Computed mutations of an antibody Fv against the J domain of GFA2

The target is the J domain of the mitochondrial chaperone protein dnaJ GFA2 from Arabidopsis thaliana, with the sequence DYYSVLGVSKNAQEGEIKKAYYGLAKKLHPDMNKDDPEAETKFQEVSKAYEILKDKEKRDLYDQVG
The binder is an antibody Fv with a heavy chain (HC) and a light chain (LC), each numbered sequentially from its first residue, and the starting parent sequence is VH: EVQLVESGGGVVQPGRSLRLSCAASGFTFSNAWMHWVRQAPGKGLEWVAVILNGIGPTYYADSVKGRFTISRDNSKSTLYLQMNNLRAEDTAVYYCARMDIVRNAVTGDVVTYLAYWGQGTLVTVSS VL: QSVLTQPPSVSAAPGQKVTISCSGSSSIMEGKYMSWYQQLPGTAPKLLIYDNSKRASGIPDRFSGSKSGTSATLGITGLQTGDEADYYCGTDDPDHPRFVFGGGTKLTVL
All structures and outcomes here are computed: a structure prediction model judges how each mutation changes binding, and nothing is measured in the laboratory.

The first mutant carries LC P94R, in CDR-L3. In the parent sequence, LC Pro94 rests against target Tyr22. The mutant is predicted to bind more weakly, and the parent sequence stays as it is. The backbone of Arg94 now hydrogen-bonds to target Lys26, but the contact with Tyr22 is gone. A likely reason is charge, since arginine adds a positive group beside a lysine.

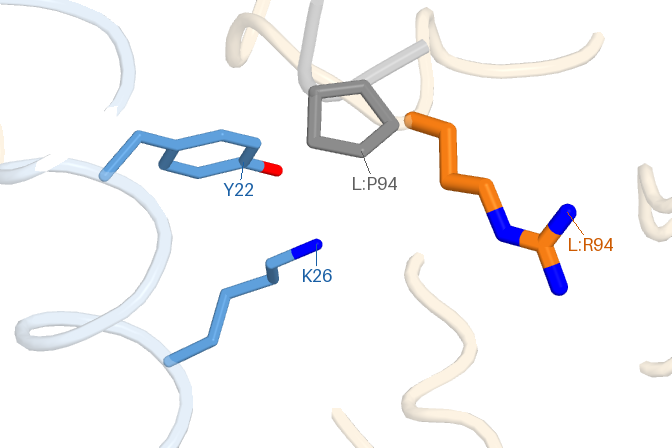
Close-up of LC P94R, with the old side chain in gray, the new one in orange and target residues Tyr22 and Lys26 in blue. Only one of the repeated predictions is pictured each time, with dashes for its possible hydrogen bonds; a bond that most other predictions lack is treated as absent in the text.

The next mutation is HC N31R, in CDR-H1. HC Asn31 makes a backbone hydrogen bond to target His29 and lies against target Pro30. The calculation sees essentially no change, so the mutation is not carried forward. Arg31 keeps both contacts and adds a salt bridge with target Asp31, while HC Asn53 loses its contact with Pro30. The new charge pairing seems to bring no net gain.

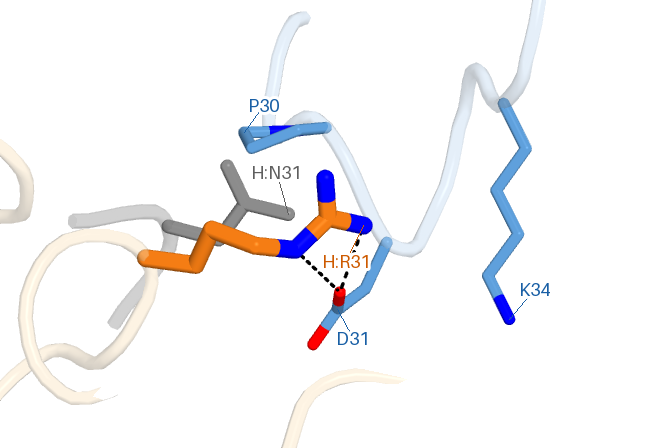
Close-up of HC N31R with target residues Pro30, Asp31 and Lys34.

HC Y59I follows, in CDR-H2, where HC Tyr59 touches target Lys18 and Tyr22. This mutant performs on a par with the parent sequence in silico, and the parent is retained. Ile59 still packs against Tyr22 but no longer reaches Lys18. The nonpolar contact with Tyr22 may be enough to hold the prediction level.

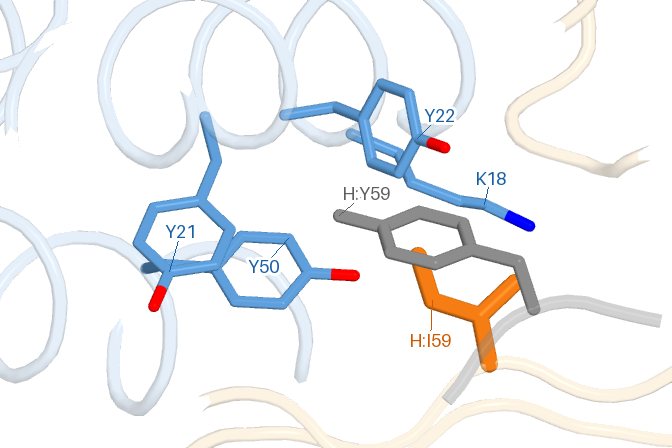
Close-up of HC Y59I with target residues Lys18, Tyr21, Tyr22 and Tyr50.

HC L52M/I101V changes two loops at once. HC Leu52, in CDR-H2, packs against target Tyr21, and HC Ile101, in CDR-H3, covers target Lys26, His29 and Met32. The double mutant underperforms in silico and is set aside. Met52 gains contacts with target Ala25 and Phe43, whereas the shorter Val101 loses Lys26. HC Pro57 also leaves Tyr21 and Tyr50, and the backbone hydrogen bond from HC Asn31 to His29 disappears. The two mutations cannot be separated here.

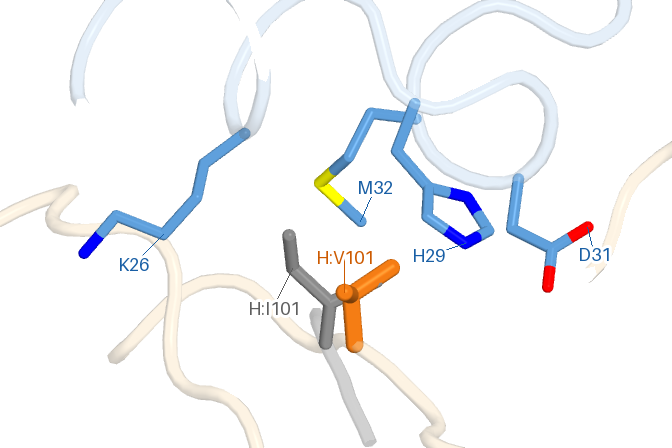
Close-up of HC I101V with target residues Lys26, His29, Asp31 and Met32.

HC Y59R returns to the position beside target Lys18 and Tyr22, this time with a charged side chain. It is strongly disfavored by the calculation, and HC Tyr59 remains in the parent sequence. Arg59 still lies against Tyr22 but loses Lys18, as Ile59 does. What sets it apart from the neutral isoleucine is its positive charge, which probably sits poorly near a lysine.

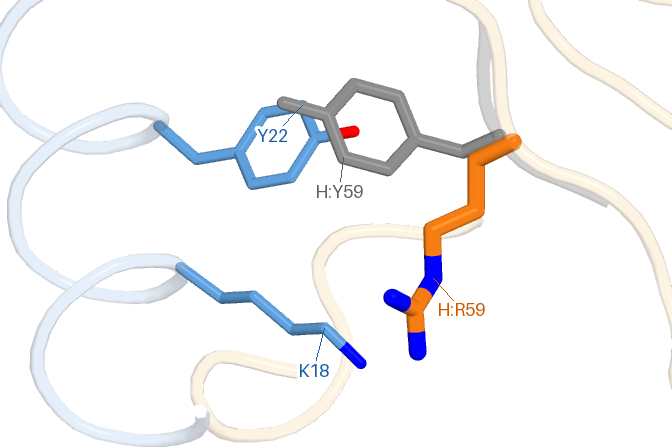
Close-up of HC Y59R, the old binder laid onto the new pose, with target residues Lys18 and Tyr22.

LC D92S alters CDR-L3. LC Asp92 hydrogen-bonds to target Tyr22, packs against it and forms a salt bridge with target Lys26. The modelled interface deteriorates, and the aspartate is kept. Ser92 has no lasting contact with the target. Serine is smaller and uncharged, so it cannot replace the salt bridge, which probably accounts for much of the loss.

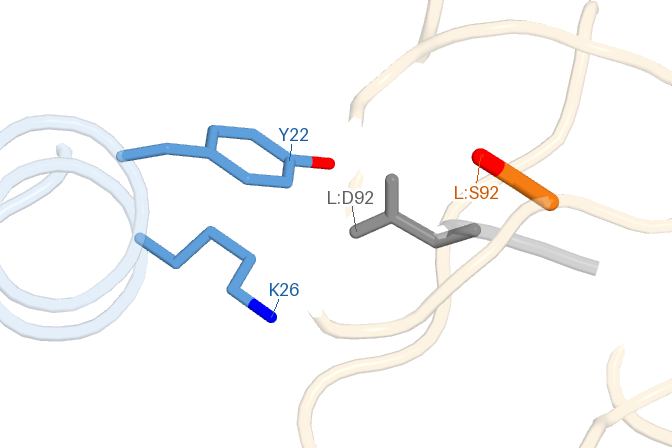
Close-up of LC D92S with target residues Tyr22 and Lys26.

HC N53H is in CDR-H2, where HC Asn53 touches only target Pro30. The mutant is predicted to bind more tightly, and it becomes the new parent sequence. His53 keeps Pro30 and also packs against target Ala25, His29 and Phe43, while the backbone of HC Thr58 gains a hydrogen bond to Lys18. The larger, aromatic histidine plausibly fills this area better than asparagine.

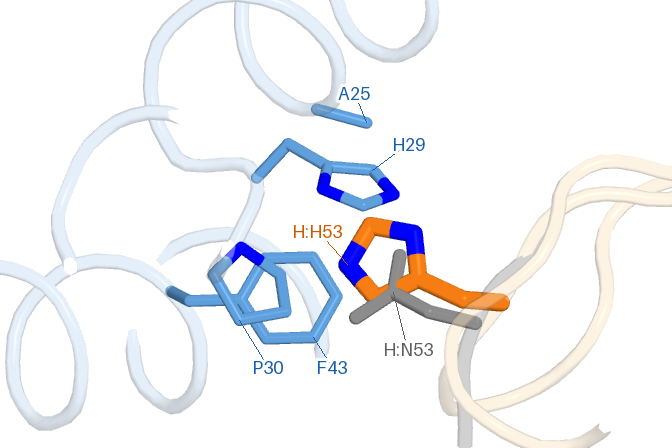
Close-up of HC N53H with target residues Ala25, His29, Pro30 and Phe43.

HC P57R, also in CDR-H2, replaces a proline that lies between target Tyr21 and Tyr50. The mutant is expected to be a much weaker binder, so the parent sequence retains HC Pro57. Arg57 holds both tyrosines and adds a salt bridge with target Glu51, but it also comes close to the like charge of target Lys54. Around it, HC Leu52 leaves Tyr21, and HC Thr58 and Tyr59 lose their hydrogen bonds to Lys18. One new ion pair apparently does not repay these losses.

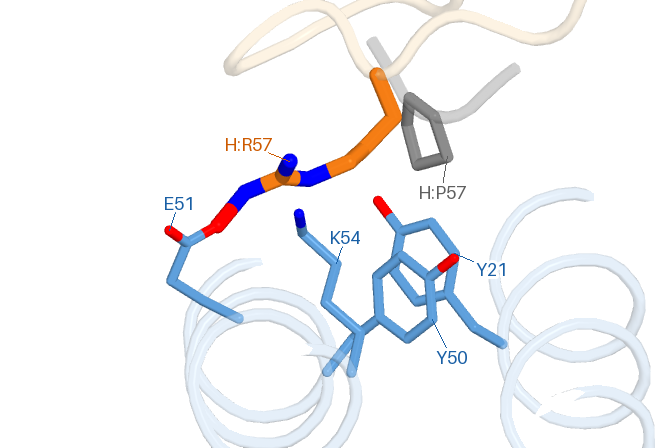
Close-up of HC P57R with target residues Tyr21, Tyr50, Glu51 and Lys54.

HC T112H lies in CDR-H3, at a position where HC Thr112 makes only marginal contact with target Lys26. The mutant falls far below the parent sequence in silico and is dropped. The model does not place His112 reliably, so its contacts cannot be read and the size of the loss remains unexplained.

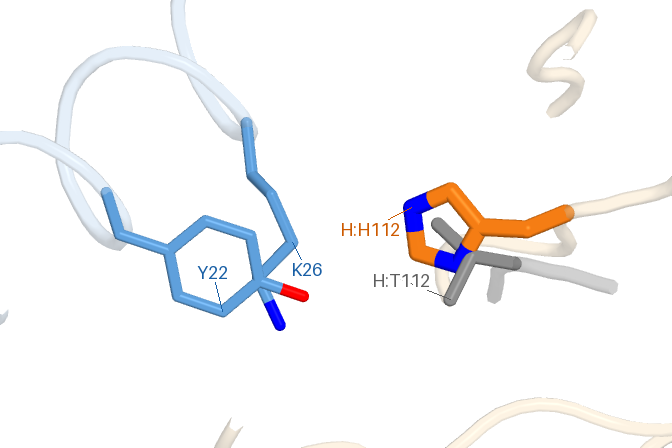
Close-up of HC T112H with target residues Tyr22 and Lys26.

HC V110S/LC D92G pairs a CDR-H3 mutation with one in CDR-L3. HC Val110 packs against target Lys26, and LC Asp92 bonds to Tyr22 and Lys26 as before. The calculation heavily disfavors the pair, and neither mutation is kept. Ser110 still touches Lys26, but Gly92 has no lasting contact with the target, and HC Tyr59 loses its hydrogen bond to Lys18. The missing acidic group at LC 92 is a plausible contributor, though the pair does not isolate it.

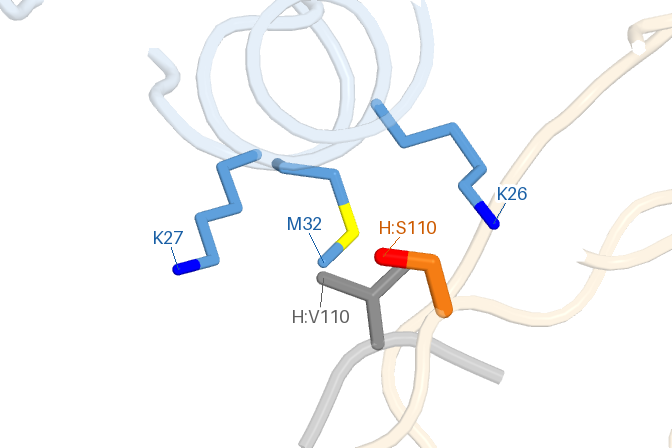
Close-up of HC V110S with target residues Lys26, Lys27 and Met32.

HC R103P is in CDR-H3. The side chain of HC Arg103 hydrogen-bonds to the backbone of target Met32 and packs against the same residue. The mutant outperforms its parent in silico, and Pro103 is carried forward. It keeps the packing on Met32 but gives up the hydrogen bond, and contacts from HC Asn31 to Pro30 and from HC Trp33 to His29 also go. The gain therefore comes with fewer contacts; perhaps a nonpolar residue simply suits Met32 better than a charged one.

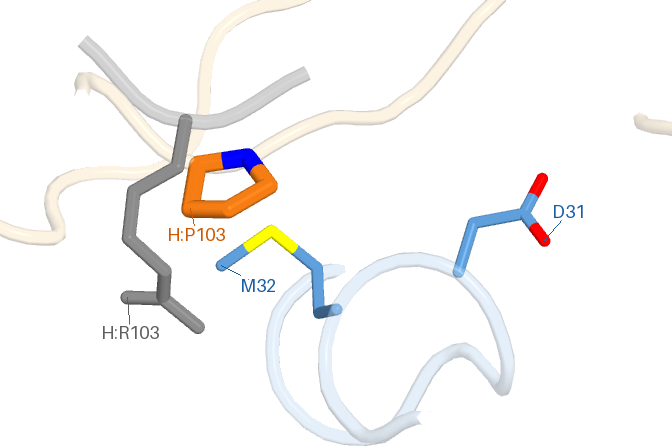
Close-up of HC R103P with target residues Asp31 and Met32.

LC D92W puts a large aromatic residue where LC Asp92 pairs with target Lys26 and hydrogen-bonds to Tyr22. The modelled interface deteriorates sharply, and the parent sequence is unchanged. Trp92 has no dependable position in the model, so no new contacts can be assigned. Tryptophan carries no negative charge to offer Lys26, which probably contributes.

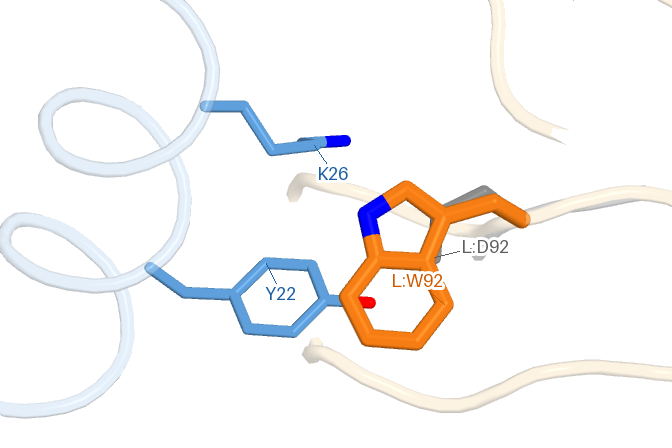
Close-up of LC D92W, the variant laid onto the earlier design's pose, with target residues Tyr22 and Lys26.

HC G56D introduces an acidic residue in CDR-H2, at a glycine with no lasting contact with the target. The predicted binding is practically unchanged, and HC Gly56 stays. Asp56 makes no lasting contact either. Nearby, HC Trp33 regains His29 while HC Pro57 loses Tyr50. A side chain that does not reach the target would be expected to matter little.

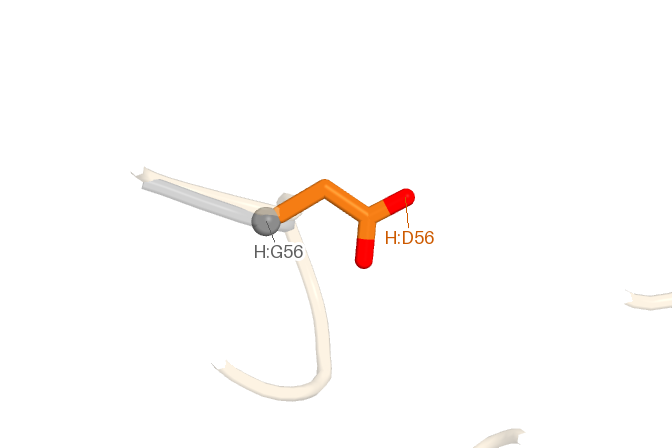
Close-up of HC G56D, with no target residue close enough to be drawn.

HC G108Y/LC D92E combines a bulky CDR-H3 residue with a longer acid in CDR-L3. HC Gly108 only grazes target Met32, and LC Asp92 makes its usual bonds to Tyr22 and Lys26. The double mutant is predicted to bind far more weakly, and the parent sequence is retained. Tyr108 finds no lasting contact. Glu92 preserves the hydrogen bond and the salt bridge but no longer packs against Tyr22, and HC Ile55 leaves Tyr21, Ser47 and Glu51. Which mutation does the damage cannot be told.

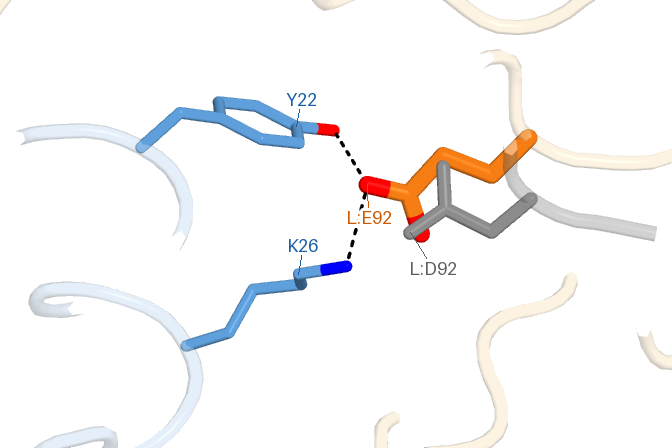
Close-up of LC D92E with target residues Tyr22 and Lys26.

HC P57V/LC P94D revisits two positions. HC Pro57 packs against target Tyr21 and Tyr50, and LC Pro94 now makes only slight contact with target Lys19. The double mutant is favored by the calculation, and both mutations enter the parent sequence. Val57 keeps the two tyrosines, and Asp94 forms a salt bridge with Lys26. An added acid near a lysine is a reasonable source of the gain, but the share of each mutation is unknown.

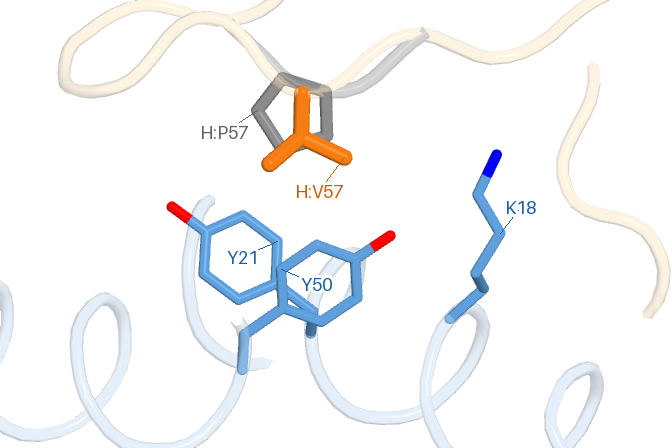
Close-up of HC P57V with target residues Lys18, Tyr21 and Tyr50.

HC P103I/LC D92Y replaces the proline that packs against target Met32 and the aspartate that bonds to Tyr22 and Lys26. The pair is expected to be a far weaker binder, and the parent sequence stands. Neither new side chain is placed with confidence, so the contacts offer no firm explanation. The loss of the acid facing Lys26 may play a part.

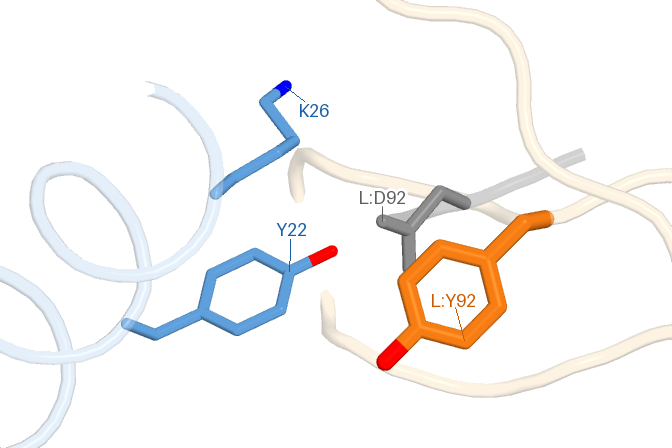
Close-up of LC D92Y with target residues Tyr22 and Lys26.

HC Y59F/LC D92Y joins the same light-chain mutation to a milder one in CDR-H2. The side chain of HC Tyr59 hydrogen-bonds to the backbone of target Lys18 and Tyr22 and packs against both, while LC Asp92 holds Tyr22 and Lys26. The double mutant underperforms in silico, and neither mutation is adopted. Phe59 keeps the packing but, without a hydroxyl, loses the hydrogen bonds. Tyr92 packs against Tyr22 but has no salt bridge. Either loss could contribute.

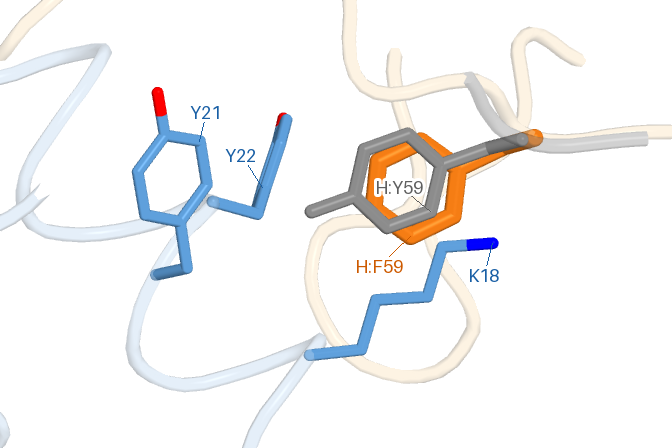
Close-up of HC Y59F with target residues Lys18, Tyr21 and Tyr22.

The best design overall is thus the parent sequence carrying HC N53H, HC R103P, HC P57V and LC P94D, which is predicted to bind far more tightly than the starting Fv: VH: EVQLVESGGGVVQPGRSLRLSCAASGFTFSNAWMHWVRQAPGKGLEWVAVILHGIGVTYYADSVKGRFTISRDNSKSTLYLQMNNLRAEDTAVYYCARMDIVPNAVTGDVVTYLAYWGQGTLVTVSS VL: QSVLTQPPSVSAAPGQKVTISCSGSSSIMEGKYMSWYQQLPGTAPKLLIYDNSKRASGIPDRFSGSKSGTSATLGITGLQTGDEADYYCGTDDDDHPRFVFGGGTKLTVL

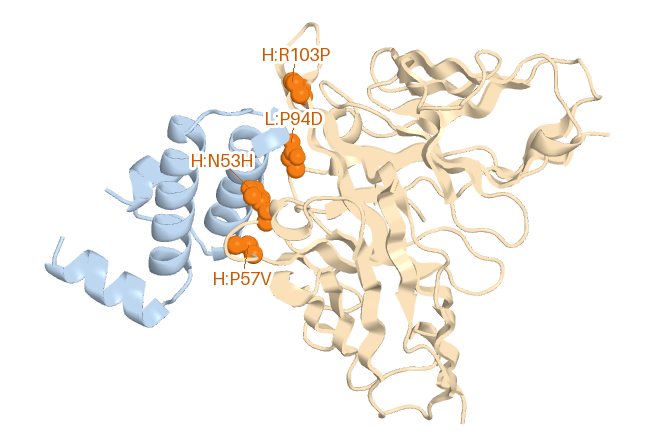
The whole final complex, with the target in pale blue, the binder in pale orange and the side chains that differ from the start as orange spheres.

The predictions favor a binder that meets this lysine-rich surface with acids in CDR-L3 and with mostly uncharged side chains in the heavy-chain loops. LC 92 calls for aspartate, beside target Tyr22 and Lys26: serine and tryptophan both lose when tested alone, and every pair that replaces the aspartate loses too, even the one with glutamate. At LC 94, arginine is unfavorable, while aspartate appears in a gain shared with HC P57V.

In CDR-H2, histidine at HC 53 is favored across target Ala25, His29, Pro30 and Phe43. HC 57 suits a small nonpolar residue against Tyr21 and Tyr50; proline and valine both serve, and arginine does not. HC 59 tolerates tyrosine or isoleucine but not arginine, and phenylalanine is untested alone. In CDR-H3, proline is preferred to arginine at HC 103, against Met32, while HC Thr112 is best left alone, for reasons the contacts do not show. Added positive charge is the main thing to avoid near the target's lysines, although arginine at HC 31, close to Asp31, is neutral in the predictions.